Interviewer: What surface does this minibinder cover?

Designer: The target is an antitoxin Xre-like helix-turn-helix domain-containing protein from Bacteroidota. The binder's two helices and connecting loop cover a helical stretch near its N-terminus and a C-terminal patch rich in aromatic and acidic residues. Every structure and binding outcome here is a prediction from a modeled interface, not a measurement.

Interviewer: The target sequence is: MFILIGSKLKKFISNFEKIRIFRNSISFVMKTVAQPGSNLKSKFNHIDMDSNFSIVLSARKGLHTKVFYDFAEAIKMPERRLAAIMNVSARTISNYKEAQKTLEPLYGEHLLKLISLFEKGEELFGTIDEFNYWLQKPFWNSTEKPSDWLTTGGGVDFLSEELNKMAEGYPG

The starting binder is: SPEEELEAFIAEKEAELRELAALHRELRELSRKLPPDDEKRWAYIRAMFRIRKLIPRLAPKFLRRAEEMGAQ

Predicted complex (target, then binder):
């Protein structure tokens, strides 16, 4: 009786330890293919950016200037560089912040398009670092690169559509 | 024995998951060498994306099966 109980307990403890090790191995594998804690979608989920219609409406309501700074930090981009992409001086953005103003709708729309693009890039490439690397690598036999397209709403729309096509895998 | 079956199952599924992660790593390295407009680069990026979607679907199922086998 006690020997059989001790044997069952030994077997159960051994199986539990094997399963615990397997669970840890699974966790390690998942971490090597994804980067937790840098999900842009969760950081900006309070802003409706699901379509160009939603982006226009959100920009017209007046986007808080804090969104500019939060985005720059999240994608590891110097504020000066993001401002240059948006065709606005760093001083102008600083003045909006100091005055506690919302962004002009045109700047807000451009910023929301950029955030939407980078959310797609993070998902498709796995990390912001991989997407940033892709943005900076020159096209074949050219000095142009994807990041050169970020400076206009139409350029951002073009890149966003290219990522959409790739994410959908059309048609294999 | 049931214990040997559990060990074999875990070893097999762990190896399969690690092979997917290794393939993802290899695809990343291959993709980094190509221009952004190369069709092969997009194929590598799509394959990596699909692996990242696949692993979280498979891994909980494998774990549940192992737990069921270990509770016998």
């Amino acid at each position: 009786m006690f020997i059989l109980i001790g044997s069952k307990l030994k077997k159960f403890i051994s199986n539990f330890e094997k399963i615990r090790i397997f669970r840890n191995s699974i966790s390690f594998v998942m971490k090597t293919v994804a980067q937790p804690g840098s999900n842009l979608k969760s950081k900006f989920n309070h802003i409706d950016m699901d379509s160009n219609f939603s982006i226009v409406l959100s920009a017209r309501k007046g986007l808080h200037t804090k969104v500019f700074y939060d985005f720059a930090e999240a994608i590891k981009m110097p504020e000066r560089r993001l401002a240059a992409i948006m065709n606005v001086s760093a001083r102008t953005i600083s003045n909006y912040k100091e005055a506690q103003k919302t962004l002009e709708p045109l700047y807000g729309e451009h910023l929301l398009k950029l955030i939407s693009l980078f959310e797609k890039g993070e998902e498709l490439f796995g990390t912001i670092d991989e997407f940033n690397y892709w943005l900076q690598k020159p096209f074949w036999n050219s000095t142009e690169k994807p990041s050169d397209w970020l400076t206009t709403g139409g350029g951002v729309d073009f890149l966003s559509e290219e990522l959409n096509k790739m994410a959908e895998g059309y048609p294999g | 024995s049931p214990e040997e079956e559990l060990e074999a199952f875990i070893a097999e599924k762990e190896a399969e998951l690690r092979e997917l992660a290794a393939l993802h790593r290899e695809l990343r390295e291959l993709s980094r060498k190509l221009p952004p407009d190369d069709e092969k680069r997009w194929a590598y990026i799509r394959a990596m994306f699909r692996i990242r979607k696949l692993i979280p679907r498979l891994a909980p199922k494998f774990l549940r099966r192992a737990e069921e086998m270990g509770a016998q």

What does R18L/L34E/A59D do?

Designer: It is predicted to impair binding severely, leaving no reliable bound arrangement. Originally, binder Arg18 hydrogen-bonds to target Ser25, and Ala59 rests against target Ile26. Leucine cannot make that bond, and aspartate puts charge beside a hydrophobic side chain. Either could contribute.

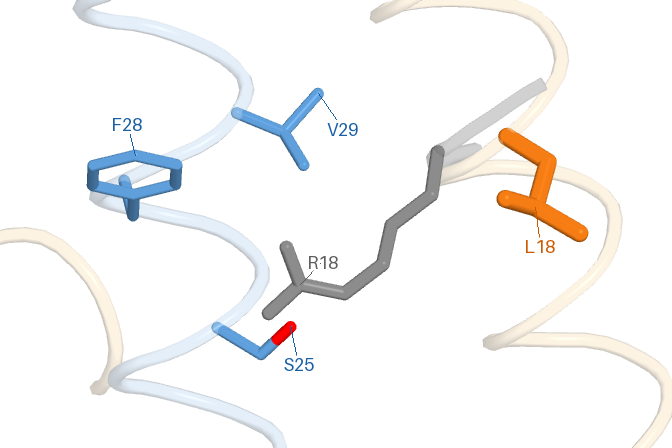
R18L overlaid near target Ser25, Phe28 and Val29, with the old side chain gray, the new one orange and target residues blue. In every panel, a dashed line is a polar contact in that particular model; the discussion ignores those that don't recur across predictions.

Interviewer: And K13R/P36M/I55R?

Designer: Computed binding goes down sharply, and the binder's placement becomes uncertain. In the starting design, Lys13 meets target Phe22, Ile55 meets target Val29 and Val33, and loop residue Pro36 nestles among target Trp134, Pro138 and Phe139. Losing proline's rigidity or bringing charge to the valines may be costly.

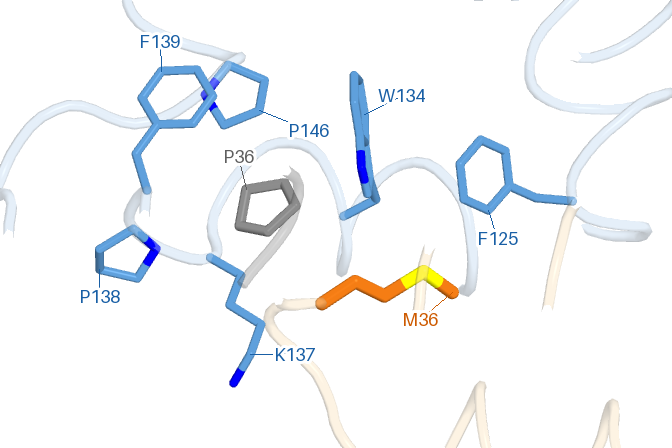
P36M overlaid near target Trp134, Pro138 and Phe139.

Interviewer: How does L6F/R18M/A59L fare?

Designer: It is predicted to be strongly deleterious, with no dependable complex to inspect. Binder Leu6 and Ala59 originally touch target Asn15 and Ile26, so larger side chains might crowd them. Methionine also gives up the hydrogen bond to target Ser25.

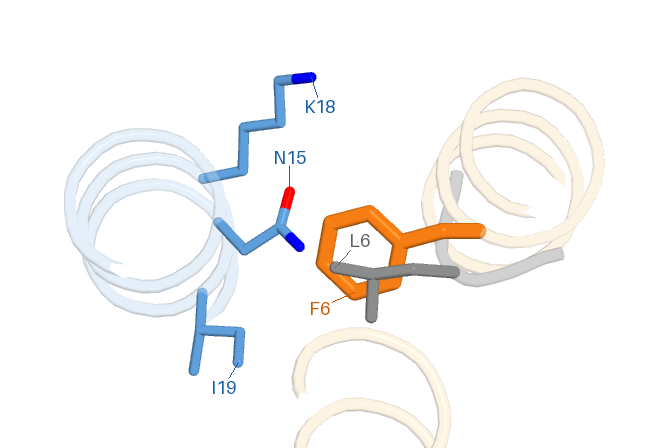
L6F beside target Asn15, Lys18 and Ile19.

Interviewer: What about D37R/E67L?

Designer: This variant is predicted to weaken binding greatly, and its docking is unresolved. Binder Asp37 normally hydrogen-bonds to the backbone of target Trp140, while Glu67 forms a salt bridge with target Arg23. Neither replacement offers the carboxylate those interactions probably need.

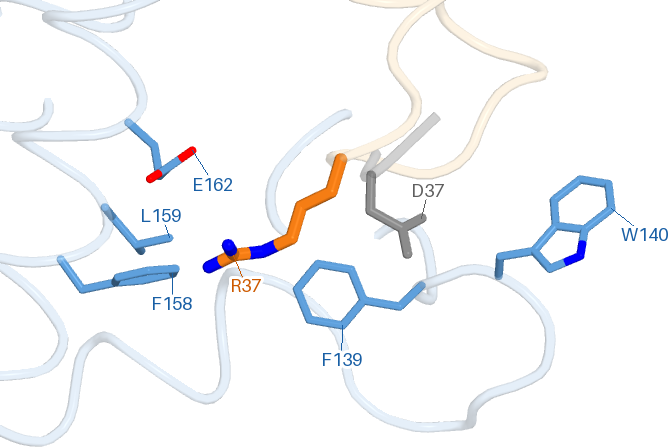
D37R overlaid near target Phe139, Trp140 and Glu162.

Interviewer: And E7M/E14K/A66P?

Designer: Computed binding goes down steeply, again without a trustworthy structure. Methionine cannot keep binder Glu7's salt bridge to target Lys18, and lysine reverses the charge beside target Phe22 and Ser25. Proline may also distort the binder's second helix where it meets that phenylalanine.

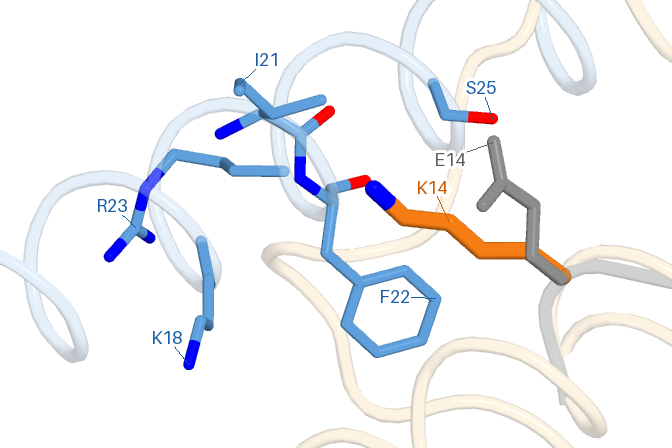
E14K overlaid near target Lys18, Phe22 and Ser25.

Interviewer: What happens with L34A/F49L/R50K?

Designer: It is predicted to impair binding. Binder Phe49 lies against target Glu123, Leu124 and Ala167, whereas leucine reaches Leu124 and Met166. The other two positions lose their faint contacts, and binder Pro36 slips away from target Trp134 and Phe139, suggesting a less well seated loop.

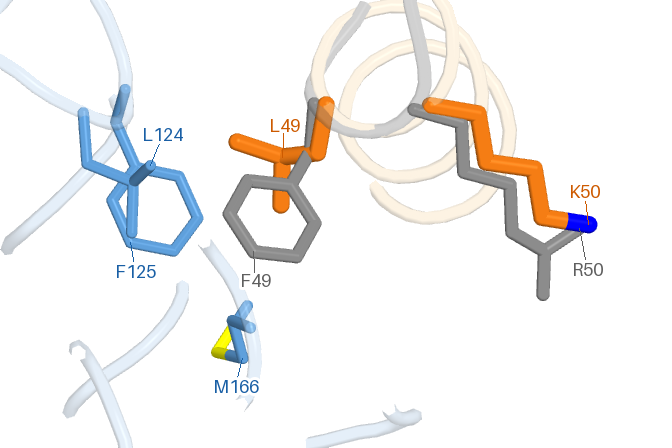
F49L/R50K overlaid near target Leu124, Phe125 and Met166.

Interviewer: How about L34Y/W42V?

Designer: It is predicted to improve binding and becomes the working design. Binder Tyr34, like leucine, only grazes target Lys137. Val42 keeps contact with target Met166 but loses Trp134. Binder Arg46 gains hydrogen bonds to the backbone of target Lys165 and Met166, which may outweigh the loss of binder Arg32's backbone bonds and Lys53's salt bridge.

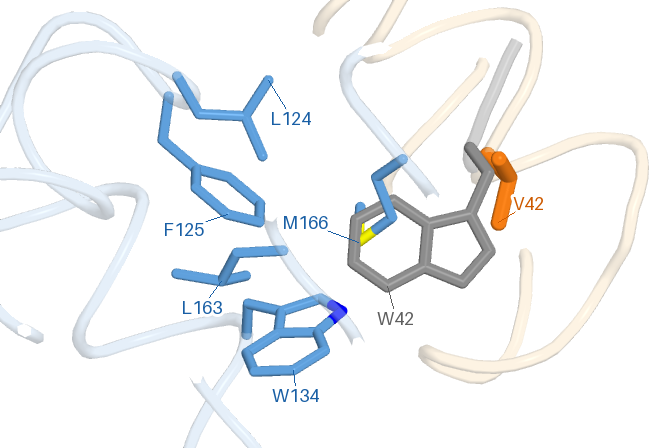
W42V beside target Leu124, Trp134 and Met166.

Interviewer: From there, what does V42W/F49R/P56A do?

Designer: Computed binding goes up, making this the working design, with Tyr34 retained. The restored Trp42 lies against target Lys165 and Met166, while Ala56 largely withdraws from target Met30. Arg49 keeps contact with target Glu123 and Leu124 and adds a salt bridge to that glutamate. Its long chain and positive tip plausibly suit this partly greasy, partly acidic spot, though the three mutations cannot be separated.

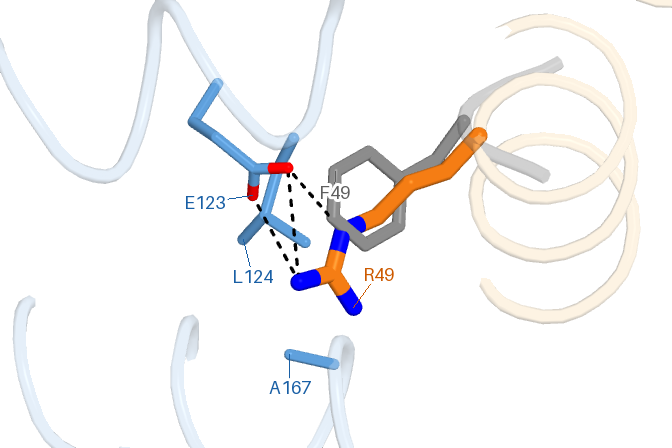
F49R beside target Glu123, Leu124 and Ala167.

Interviewer: And I10M/L63E?

Designer: The pair is predicted to be neutral and is not kept. Binder Met10 adds target Ile19 to its neighbors Lys18 and Phe22, and Glu63 adds target Ile26 without forming a salt bridge to Arg23. Packing lost at binder Glu14, Ile55 and Ala59 may offset the gains.

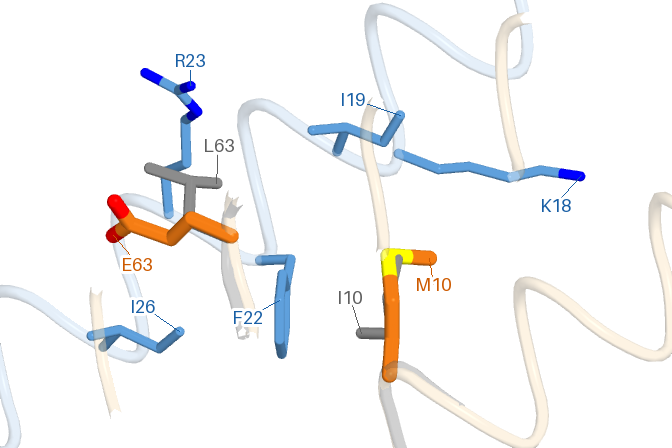
I10M/L63E beside target Ile19, Phe22, Arg23 and Ile26.

Interviewer: What comes of E3T/R52Y?

Designer: It is predicted to weaken binding substantially. Binder Arg52 hydrogen-bonds to the backbone of target Glu123 and Leu124; tyrosine abandons those bonds and leans on target Met30, Val33 and Pro36. Binder Arg49 also loses its salt bridge, and Thr3 scarcely reaches target Lys11. The new packing seems a poor substitute.

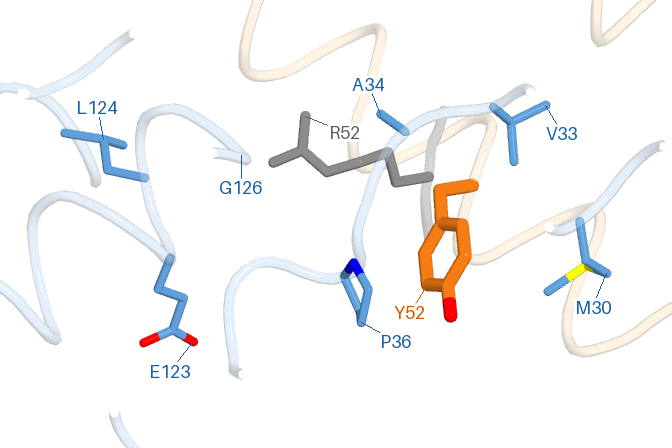
R52Y among target Met30, Val33, Glu123 and Leu124.

Interviewer: And E3V/L17P/R32F?

Designer: That variant is predicted to be highly deleterious, with no convincing placement on the target. Phenylalanine cannot reproduce binder Arg32's salt bridge to target Glu130. Binder Leu17 makes little contact, but proline there could disrupt the first helix.

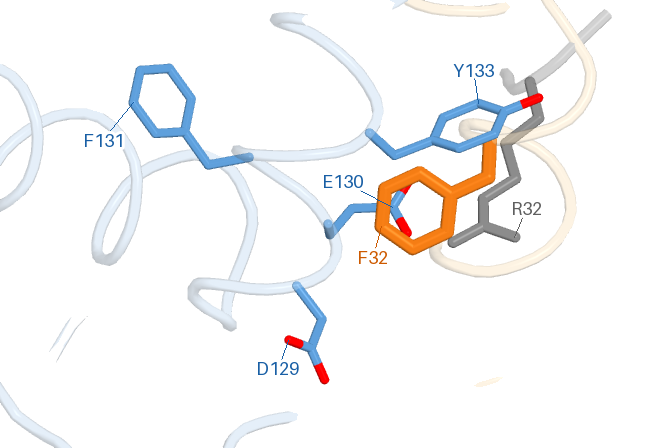
R32F overlaid near target Glu130 and Tyr133.

Interviewer: How does L63E/E67D compare?

Designer: Computed binding is essentially unchanged, so the working design stays. Binder Asp67 preserves the salt bridge to target Arg23, suggesting that a shorter acid suffices. Glu63 again picks up target Ile26 as binder Ala59 lets go of it.

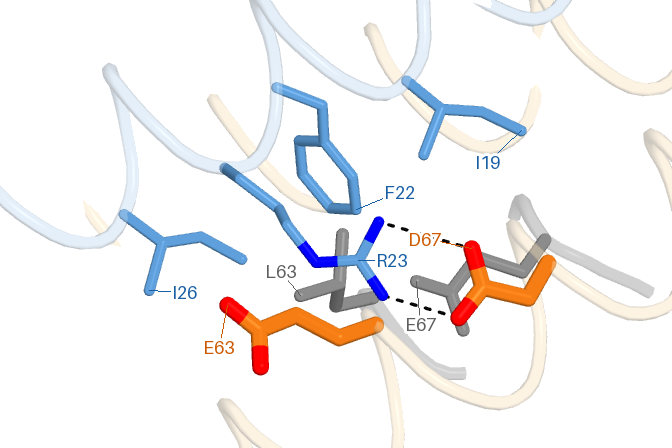
L63E/E67D beside target Arg23 and Ile26.

Interviewer: What about E3Y/E14T/G70W?

Designer: It is predicted to impair binding heavily. Both new aromatics gain contacts, including target Phe12. However, binder Gly70's backbone hydrogen bond with target Asn15 disappears, as do Glu14's bond to target Ser25 and Arg46's packing against target Met166. Added bulk apparently fails to compensate.

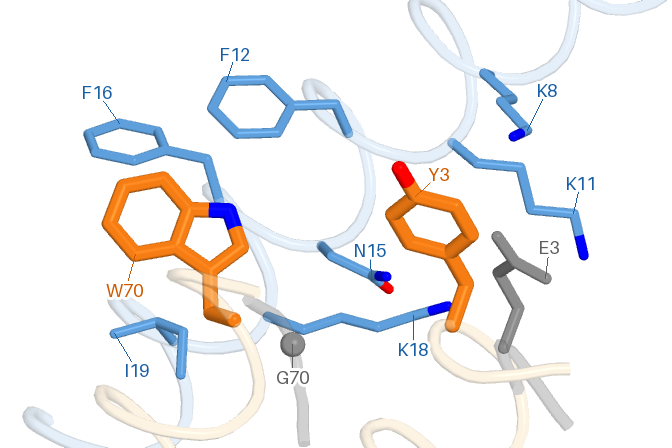
E3Y/G70W beside target Lys11, Phe12, Asn15 and Phe16.

Interviewer: And K13T/E14L?

Designer: Computed binding goes down. Binder position 13 remains peripheral, while Leu14 still covers target Phe22 and Ser25 but cannot hydrogen-bond to the serine, which may matter. Binder Arg46 also releases target Met166, a distant change the local contacts do not explain.

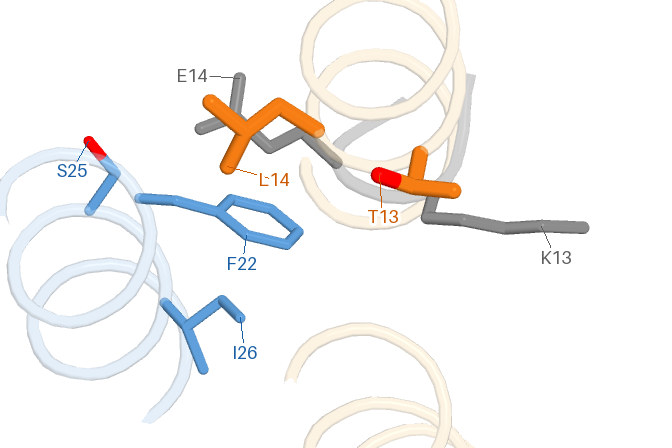
K13T/E14L beside target Phe22, Ser25 and Ile26.

Interviewer: What does R18K/H24Y/R46E do?

Designer: It is predicted to weaken binding sharply. Binder positions 18 and 24 keep similar contacts, so suspicion falls on Glu46, which lacks arginine's hydrogen bond to the backbone of target Met166 and its contact with Gly169. Binder Arg49's salt bridge disappears too.

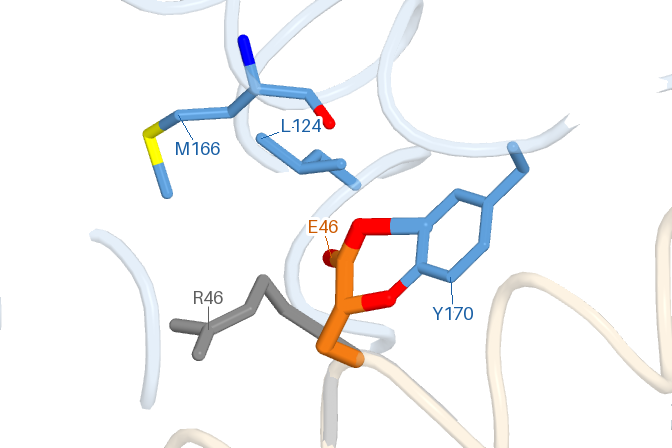
R46E overlaid near target Leu124, Met166 and Tyr170.

Interviewer: Which design is best overall?

Designer: The one carrying L34Y/F49R/P56A, with the original Trp42 restored. That combination is predicted to strengthen binding greatly over the start, and its modeled interface is confident.

Its sequence is: SPEEELEAFIAEKEAELRELAALHRELRELSRKYPPDDEKRWAYIRAMRRIRKLIARLAPKFLRRAEEMGAQ

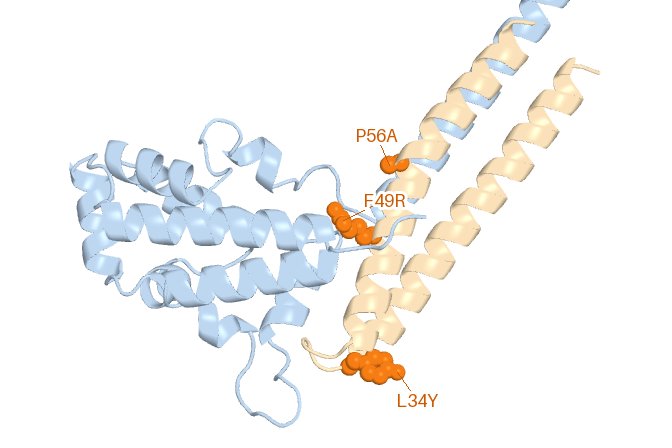
The whole final complex, with the target pale blue, the binder pale orange and the L34Y/F49R/P56A side chains as orange spheres.

Interviewer: What does this target want from a binder?

Designer: Because mutations come in groups, individual preferences are inferences. On the C-terminal patch, the predictions favor binder arginines: at 32 and 49 for target Glu130 and Glu123, and at 46 and 52 for the target backbone around Met166 and Leu124. They also favor keeping binder Pro36 and Asp37 against the target's aromatic-rich loop.

Along the N-terminal stretch, they favor hydrophobic binder residues at 10, 55 and 62 against target Phe22, Val29 and Val33, with a small alanine at 59. Polar contacts complete that face: binder Glu14 for target Ser25, an acid at 67 for target Arg23, and Gly70 for target Asn15. They disfavor new prolines within the helices, charges at 55 or 59, and trading hydrogen bonds for hydrophobic bulk.